# Redesigning a minibinder against a YgiT-type zinc finger protein, mutant by mutant

The target is a YgiT-type zinc finger domain-containing protein from bacteria. The binder is a 91-residue minibinder. Nobody has made or tested any of these proteins: the structures and the binding effects are all computed.

Target sequence: MKVCHFCGNTEFKQRTVQYLYRHDNNLLFVNNVPCVECAYCGEQYFEAKVLKQIEQDYQEIYVGGKPAAVELRVPCEDFAFAQPLNALAARAA

Starting design: DNDLLEKVGISLPEFRKGLVKFFKKVKETGEKTFEFNHKDVTLIFKLDDENERLIVYYYKDGEELMVSIISLKNLESSSFEKYLKEEGVLN

Predicted starting complex, target first:
């Protein structure tokens, strides 16, 4: 009988999830990645070959010049320098 | 019938021994990666601070079979956190 290694529960769900691969300050989101998830604590288990294929796709995109199917624009702020919206409104006339 | 958890075959008590040793190593040295061996199974525990999660790589007879990921928030709310506190690892 299979048992979750963190909580000991025996109930699992077959799922597809969005997986974020982060490497060298680059991001790759991969949708519909299959995993098995503990129904109680949410720990996710992935076949190693699935994650290795994601790593290969990362290399093909970021090193090999392969275009991603979709690109996302992700805003990034530094907390110390973020300008409040209220300050922007005070400047606009 | 392709259950990766059954293929690896490490028991819950043995997994927990490895996890206790990992957290002790993190507490004592600050190292974020730890290798635990039991029979033909090797576990590599990795604390991924940036994403606040624990990653475990499972090897059987030298072959990587499975990777598990759990958020530290979910680990804190599980009965396993209570076990770690009772063992004096998390406090």
């Amino acid at each position: 009988m299979k048992v979750c290694h963190f909580c000991g529960n025996t109930e699992f769900k077959q799922r597809t999830v969005q997986y974020l691969y982060r490497h060298d300050n680059n991001l790759l989101f991969v949708n519909n990645v299959p995993c098995v998830e503990c129904a109680y604590c949410g720990e996710q288990y992935f076949e190693a070959k699935v994650l290795k294929q994601i790593e290969q796709d990362y290399q093909e995109i970021y090193v090999g010049g392969k275009p991603a199917a979709v690109e996302l624009r992700v805003p990034c702020e530094d907390f110390a320098f973020a300008q409040p919206l209220n300050a922007l409104a005070a400047r606009a006339a | 019938d392709n259950d990766l958890l059954e293929k690896v075959g490490i028991s819950l008590p043995e997994f927990r021994k490895g996890l206790v040793k990992f957290f002790k190593k993190v507490k004592e040295t600050g190292e974020k990666t730890f290798e635990f061996n039991h029979k033909d199974v090797t576990l590599i525990f990795k604390l991924d601070d940036e994403n606040e999660r624990l990653i475990v790589y499972y090897y059987k007879d030298g072959e990587e079979l499975m990777v598990s990921i759990i958020s530290l928030k979910n680990l804190e709310s599980s009965s396993f956190e209570k076990y770690l506190k009772e063992e004096g690892v998390l406090n």

In the starting pose, the binder's strand 4 pairs with the target strand around Gln44, Phe46 and Ala48. Binder helices 1 and 2 cover the target's N-terminal stretch, with Leu5 against Lys2, His5, Phe12 and Tyr45, and Phe15 against His5 and Phe6. Binder Leu19, Leu54, Leu75 and Phe80 also surround target Phe6. Off to one side, binder Glu50 forms a salt bridge with target Arg22. This design is the first template, and each mutant is compared with the template of the moment.

## 1. N51D/S79K

What happens to predicted binding with N51D/S79K is that it goes up, so this mutant becomes the template. Asn51, in a binder loop, only grazes target Arg22, whereas Asp51 forms a salt bridge with it. Residue 79, in helix 4, has only marginal contact with the target before and after. The new opposite-charge pair is a plausible reason, though the two changes were not separated.

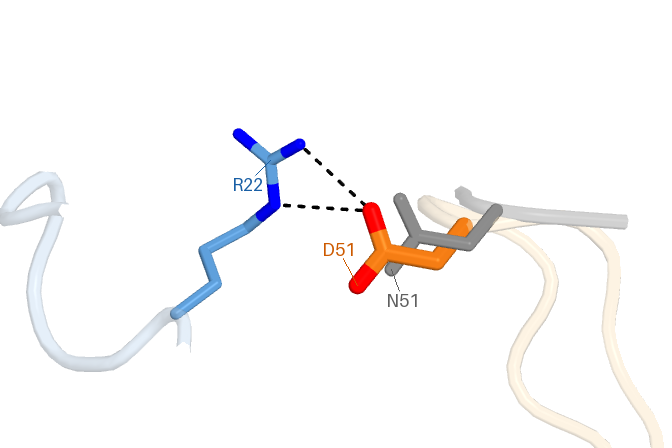
Close-up of N51D beside target Arg22, with the old side chain in gray, the new one in orange and the target in blue. Each close-up shows one of several predicted models, with close polar atoms joined by dashes; the description keeps to bonds found in a majority of the models.

## 2. D1G/R16K/Y58G

For the D1G/R16K/Y58G mutant, the predicted strength of binding shrinks drastically, and the template stays. Asp1 sits near target Glu47, a like charge, and Arg16 in helix 2 touches the target only lightly. Tyr58 in strand 3 hydrogen-bonds to His5 and rests against it. The model finds no reliable pose for the mutant, so there are no new contacts to read. Glycine has no side chain to replace the tyrosine's, which may contribute.

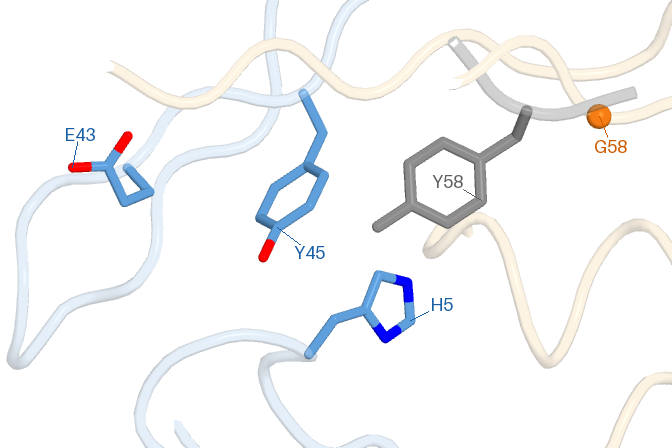
Close-up of Y58G with target His5, Glu43 and Tyr45.

## 3. E50D/E64D/S68Y

In silico, the E50D/E64D/S68Y mutant's affinity declines steeply relative to the template, which is kept. Glu50 pairs with target Arg22, and Glu64 in strand 4 pairs with Lys52 while touching Ala48. Ser68, also in strand 4, hydrogen-bonds to Glu43 and lies against Tyr45. Again no dependable pose emerges. The aspartates keep the charge on a shorter side chain, while tyrosine is far bulkier than serine; that bulk may be hard to fit here.

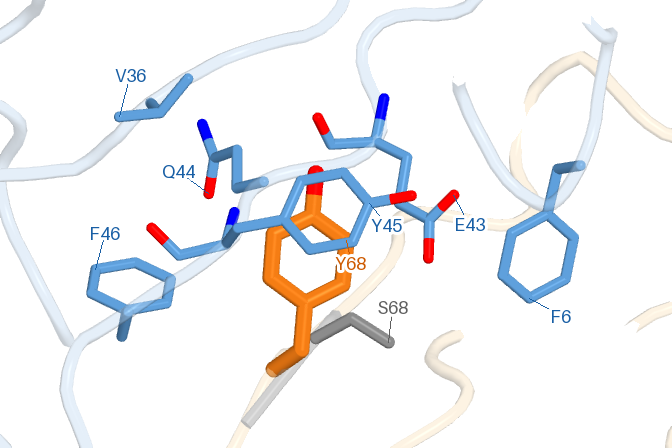
Close-up of S68Y, laid onto the earlier design's pose, with target Phe6, Val36, Glu43, Gln44, Tyr45 and Phe46.

## 4. L4V/L65K

What happens to predicted binding with L4V/L65K is that it stays about put, so the template is unchanged. In helix 1, Leu4 lies against target Glu47; Val4 reaches Val36 and Tyr45 as well. In strand 4, residue 65 keeps its backbone-to-backbone hydrogen bond with Ala48. That bond doesn't depend on the side chain, which may be why lysine is tolerated in this pairing.

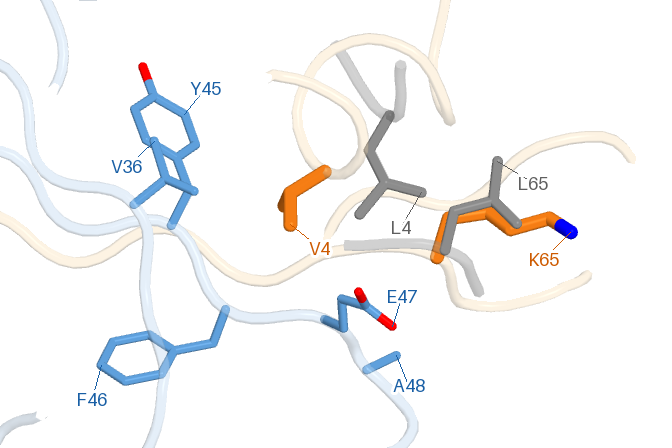
Close-up of L4V and L65K with target Val36, Tyr45, Phe46, Glu47 and Ala48.

## 5. E64F/I69V

For the E64F/I69V mutant, the predicted strength of binding roughly persists, and the template stays. Phe64 gives up the salt bridge with target Lys52 but rests against Ala48 and Leu51. Val69, one carbon smaller than isoleucine, loses Tyr19 yet keeps Phe46 and the backbone pairing with Gln44. Elsewhere, binder Asp3 gains a salt bridge with Lys2, and Arg53 a hydrogen bond to the backbone of Leu20. Gains and losses may simply offset.

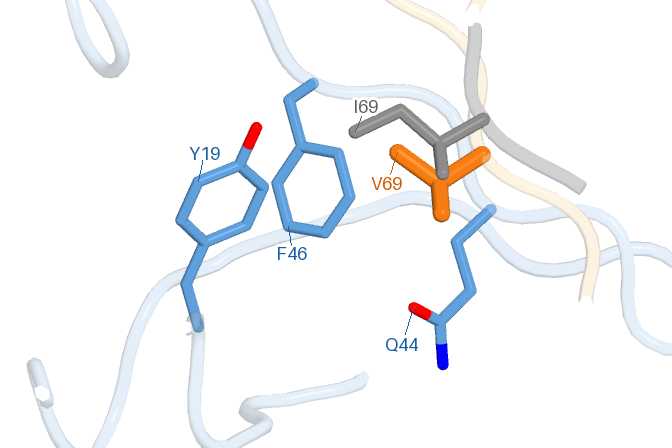
Close-up of I69V with target Tyr19, Gln44 and Phe46.

## 6. E6D/V8T/L12I/D51N

In silico, the E6D/V8T/L12I/D51N mutant's affinity falls far below the template's, which remains in place. In helix 1, residue 6 has only slight contact either way, and Thr8 gains a faint touch on His5. In helix 2, Ile12 keeps His5 and adds Val3. Asn51 loses the salt bridge with target Arg22, as expected for a neutral side chain. That loss may matter, but four changes came together.

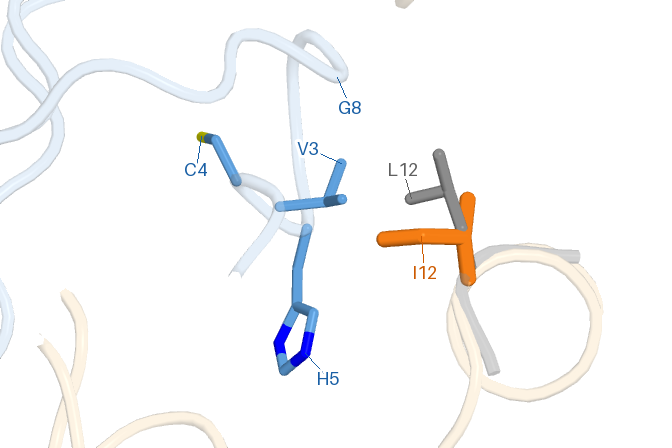
Close-up of L12I with target Val3, Cys4, His5 and Gly8.

## 7. E64F/L65K

What happens to predicted binding with E64F/L65K is that it goes down, and the template holds. Locally, little looks amiss: Phe64 again trades Lys52 for Leu51, and Lys65 keeps its backbone bond to Ala48. Each change was tolerated with a different partner. Here, however, Glu50 and Asp51 both lose their salt bridges with target Arg22. The contacts don't show why changes in strand 4 would disturb that loop.

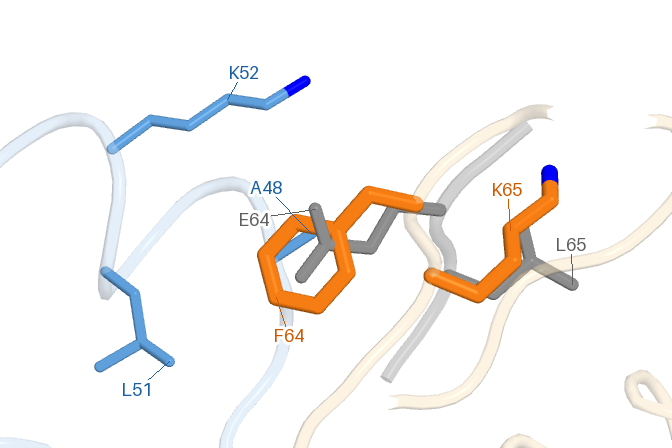
Close-up of E64F and L65K with target Ala48, Leu51 and Lys52.

## 8. D1L/L5K/E64Q/L75Y

For the D1L/L5K/E64Q/L75Y mutant, the predicted strength of binding shrinks, so the template stays. Leu1 gains a greasy patch including Val36, Tyr45 and Phe46. Lys5 hydrogen-bonds to the backbone of Val3 but keeps only Tyr45 of leucine's four neighbors. Gln64 still touches Ala48 and Lys52, without the salt bridge. Tyr75, in helix 3, loses Phe6. Putting a positive charge at position 5, where leucine met target Lys2, is a likely cost.

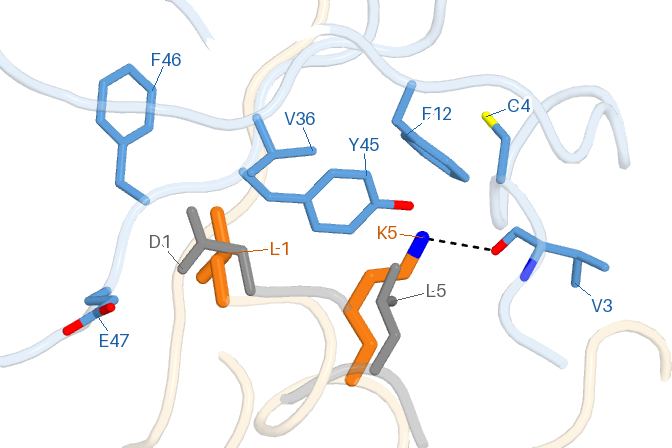
Close-up of L5K and D1L with target Val3, Cys4, Phe12, Val36, Tyr45, Phe46 and Glu47.

## 9. F15L/L54I

In silico, the F15L/L54I mutant's affinity drops heavily relative to the template, which is retained. Phe15 in helix 2 covers His5 and Phe6; Leu15 keeps only His5. Leu54 in strand 3 sits against Phe6, and Ile54 has no lasting contact. Asn74 now touches Cys41. Both changes strip cover from target Phe6, a large greasy residue, which is the probable reason.

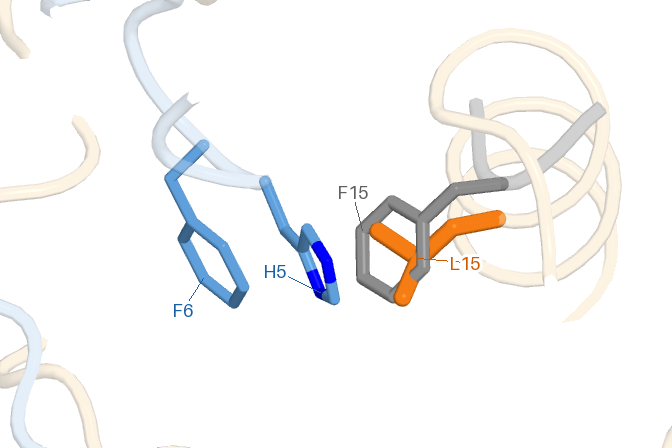
Close-up of F15L with target His5 and Phe6.

## 10. L12V/D49N/I69V

What happens to predicted binding with L12V/D49N/I69V is that it hardly moves, and the template stays. Val12 touches Val3, Cys4 and His5 only weakly, where leucine sat firmly on His5. Residue 49, in a loop, has no settled contact before or after. Val69 again drops Tyr19 but keeps Phe46 and the pairing with Gln44. Glu6 gains Met1, and Arg53 bonds to the backbone of Leu20, which may compensate.

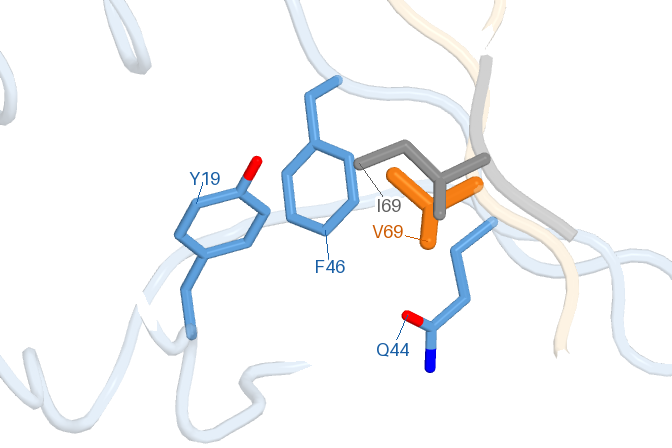
Close-up of I69V with target Tyr19, Gln44 and Phe46.

## 11. L4I/E6D/K79R

For the L4I/E6D/K79R mutant, the predicted strength of binding shrinks, leaving the template as it was. Ile4 touches more than leucine did, adding Val36, Tyr45 and Phe46 to Glu47, and Asp6 sits more firmly on Lys2. Arg79 loses its predecessor's marginal contacts. Away from these sites, Glu50 loses its packing against target Arg22 and Asp51 its salt bridge. Weaker charge pairing there may outweigh the local gains.

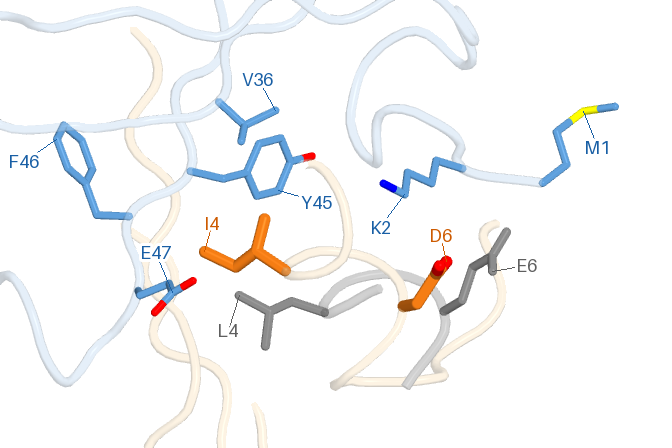
Close-up of L4I and E6D with target Met1, Lys2, Val36, Tyr45, Phe46 and Glu47.

## 12. N2L/L12V/I69V/I70L

In silico, the N2L/L12V/I69V/I70L mutant's affinity improves over the template, and it becomes the new one. Leu2 swaps a hydrogen bond with Lys2 for contact with Lys2, Phe12 and Val36. Val12 rests on Val3 and His5, Val69 behaves as before, and Leu70 keeps isoleucine's contacts with Phe6 and Glu43. Arg53 again bonds to the backbone of Leu20, while Leu5 loses Lys2. Greasy contact at position 2 may help, but nothing isolates it.

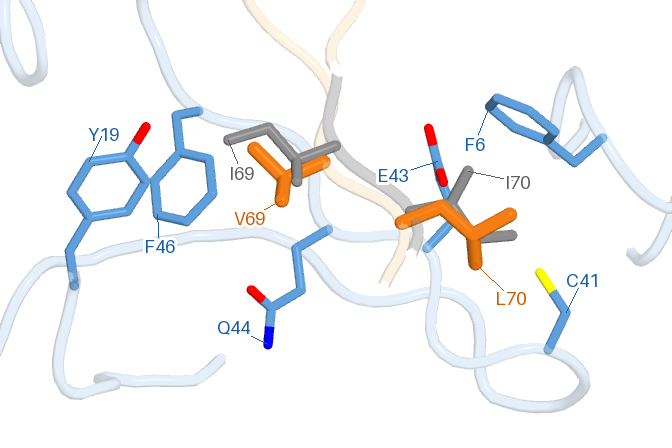
Close-up of I69V and I70L with target Phe6, Tyr19, Cys41, Glu43, Gln44 and Phe46.

## 13. D1S/L4V/F80H

What happens to predicted binding with D1S/L4V/F80H is that it stays nearly level, so the template is kept. Ser1 makes a hydrogen bond to target Glu47 through its own backbone. Val4 keeps Glu47. In helix 4, His80 still covers Phe6 and adds Cys7 and Cys41. Histidine is also aromatic, which may be why it can stand in for phenylalanine.

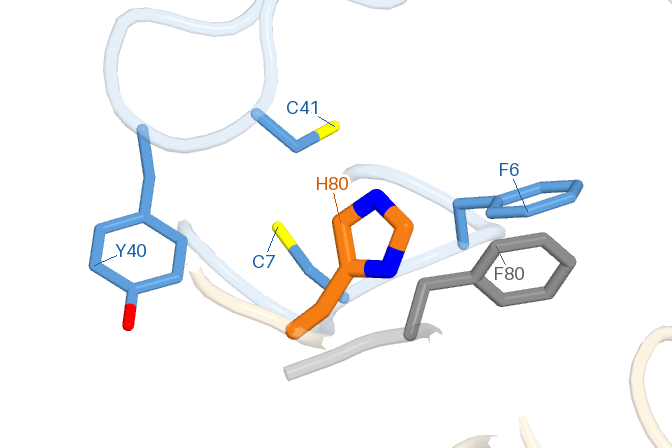
Close-up of F80H, with the old binder laid onto the new pose, and target Phe6, Cys7, Tyr40 and Cys41.

## 14. E50M/L54F/M66K

For the E50M/L54F/M66K mutant, the predicted strength of binding collapses, and the template stands. Met50 still lies against target Arg22 but, being uncharged, cannot keep the salt bridge. Phe54 still meets Phe6, and Lys66 in strand 4 still meets Tyr45. The lost charge pair is the clearest change, though it may not account for so large a drop.

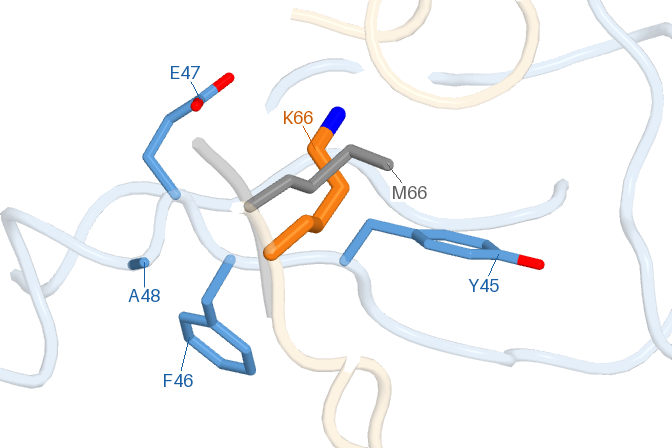
Close-up of M66K with target Tyr45, Phe46, Glu47 and Ala48.

## 15. L2Q/G9N/L70Q

In silico, the L2Q/G9N/L70Q mutant's affinity improves on the template, which it replaces. Gln2 keeps Lys2 but gives up Phe12 and Val36, so those greasy contacts are not essential. Asn9, in a loop, has no steady contact, like the glycine before it. Gln70 leaves Phe6 but hydrogen-bonds to Glu43 and to the backbone of Cys41. A polar side chain plausibly suits that spot better than leucine. Leu5 also regains Lys2.

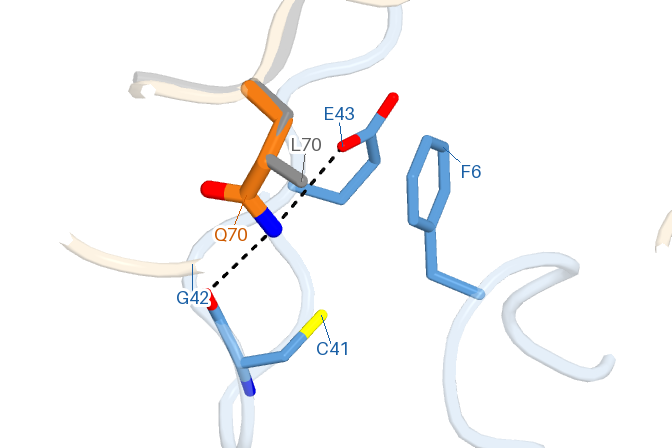
Close-up of L70Q with target Phe6, Cys41, Gly42 and Glu43.

## 16. E6Q/R16V/R53M/S68H

What happens to predicted binding with E6Q/R16V/R53M/S68H is that it goes down sharply, and the template remains. Glu6 had a hydrogen bond to the backbone of Lys2, Arg16 one to that of Phe6, and Arg53 one to that of Leu20; all three vanish. His68 keeps Glu43 and Tyr45 and adds Phe6, but Leu19 and Leu54 lose Phe6. Valine and methionine side chains cannot replace the arginines' hydrogen bonds, a likely part of the cost.

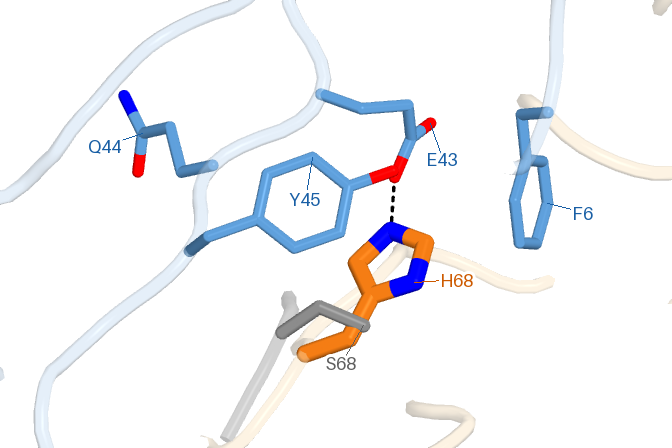
Close-up of S68H with target Phe6, Glu43, Gln44 and Tyr45.

## 17. L5S/R16F/D51W/Q70K

For the L5S/R16F/D51W/Q70K mutant, the predicted strength of binding shrinks severely, and the template is kept. Ser5 loses Phe12 and Tyr45, touching Met1 and bonding to the backbone of Lys2 instead. Phe16 trades arginine's hydrogen bond for contact with Phe6. Trp51 covers Leu20 and Arg22 without the salt bridge, though Asp48 forms one with Arg22. Lys70 loses glutamine's side-chain hydrogen bonds. Small, polar serine probably fills the greasy site poorly.

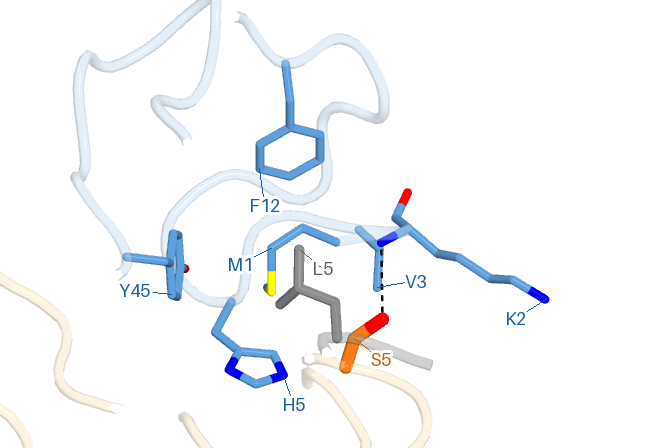
Close-up of L5S with target Met1, Lys2, Val3, His5, Phe12 and Tyr45.

## 18. L5M/L54T/Y58E

In silico, the L5M/L54T/Y58E mutant's affinity falls far short of the template's, which stays. Met5 retains Lys2, Phe12 and Tyr45, so position 5 looks little disturbed. Thr54, smaller and more polar, loses Phe6, and Glu58 loses both the hydrogen bond and the packing with His5. Those two losses are the likelier causes. Leu65 also drops its backbone bond to Ala48.

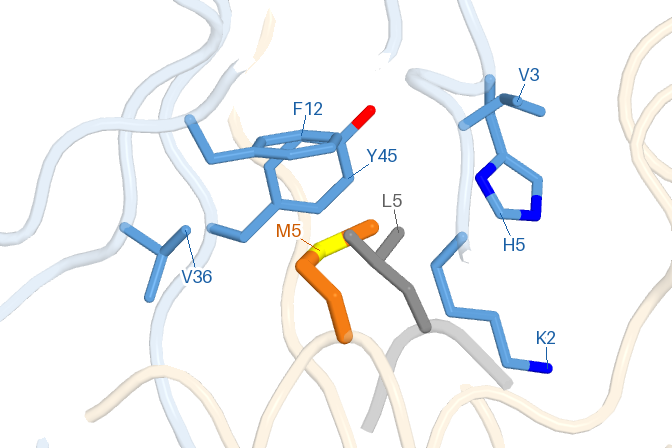
Close-up of L5M with target Lys2, Val3, His5, Phe12, Val36 and Tyr45.

## 19. V12T/F15D/K79Y

What happens to predicted binding with V12T/F15D/K79Y is that it goes down, and the template is not replaced. Thr12 hydrogen-bonds to the backbones of Cys4 and Gly8, and Tyr79 to those of Phe6 and Cys7. Asp15, however, keeps His5 but loses Phe6, and the hydrogen bonds from Arg16 and Tyr58 disappear. A charged aspartate is a poor partner for greasy Phe6, which may outweigh the added bonds.

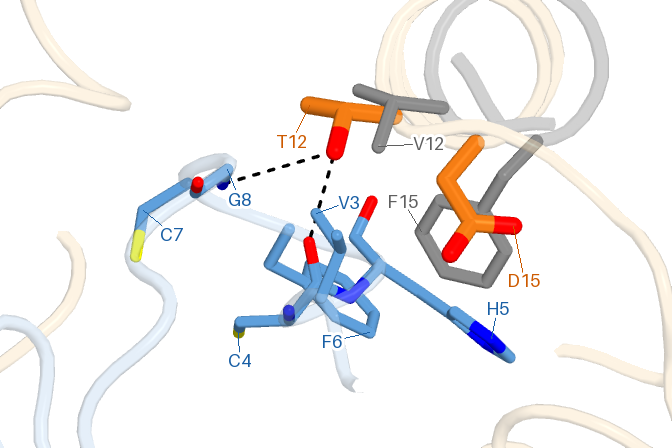
Close-up of V12T and F15D with target Val3, Cys4, His5, Phe6, Cys7 and Gly8.

## The best design and what this target wants

The best design overall is the L2Q/G9N/L70Q mutant, predicted to bind far better than the starting design.

Final sequence: DQDLLEKVNISVPEFRKGLVKFFKKVKETGEKTFEFNHKDVTLIFKLDDEDERLIVYYYKDGEELMVSVQSLKNLESSKFEKYLKEEGVLN

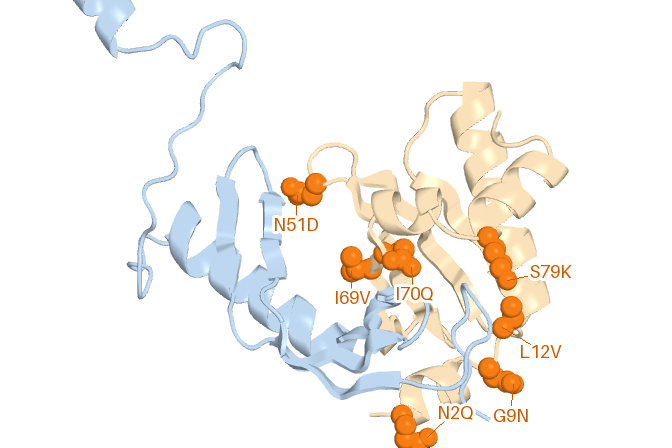
The whole final complex, with the target in pale blue, the binder in pale orange, and the side chains that differ from the start as orange spheres.

The predictions favor a greasy cover over target Phe6, built from binder Phe15 and Leu54. Every mutant that alters either one scores lower, always alongside other changes. At position 80, histidine passes as well as phenylalanine. Position 5 wants a greasy side chain: lysine and serine lose contacts there, while methionine keeps them in a mutant with other problems.

Near target Arg22, acids at 50 and 51 are favored. Asp51 arrives in an improved mutant, and replacing it, or Glu50, always accompanies a large loss. Tyr58 against His5 looks worth keeping, as do Arg16 and the small Ser68, though none was tested alone.

Strand 4 needs its backbone pairing, and valine at 69 is well tolerated. At 70, glutamine is favored over leucine, and lysine appears only in a much weaker mutant. Positions 4 and 12 accept valine. What to avoid is polar or charged groups facing Phe6, bulk at 68, and trading the Arg22 salt bridges for mere contact. More contacts alone did not predict a better design.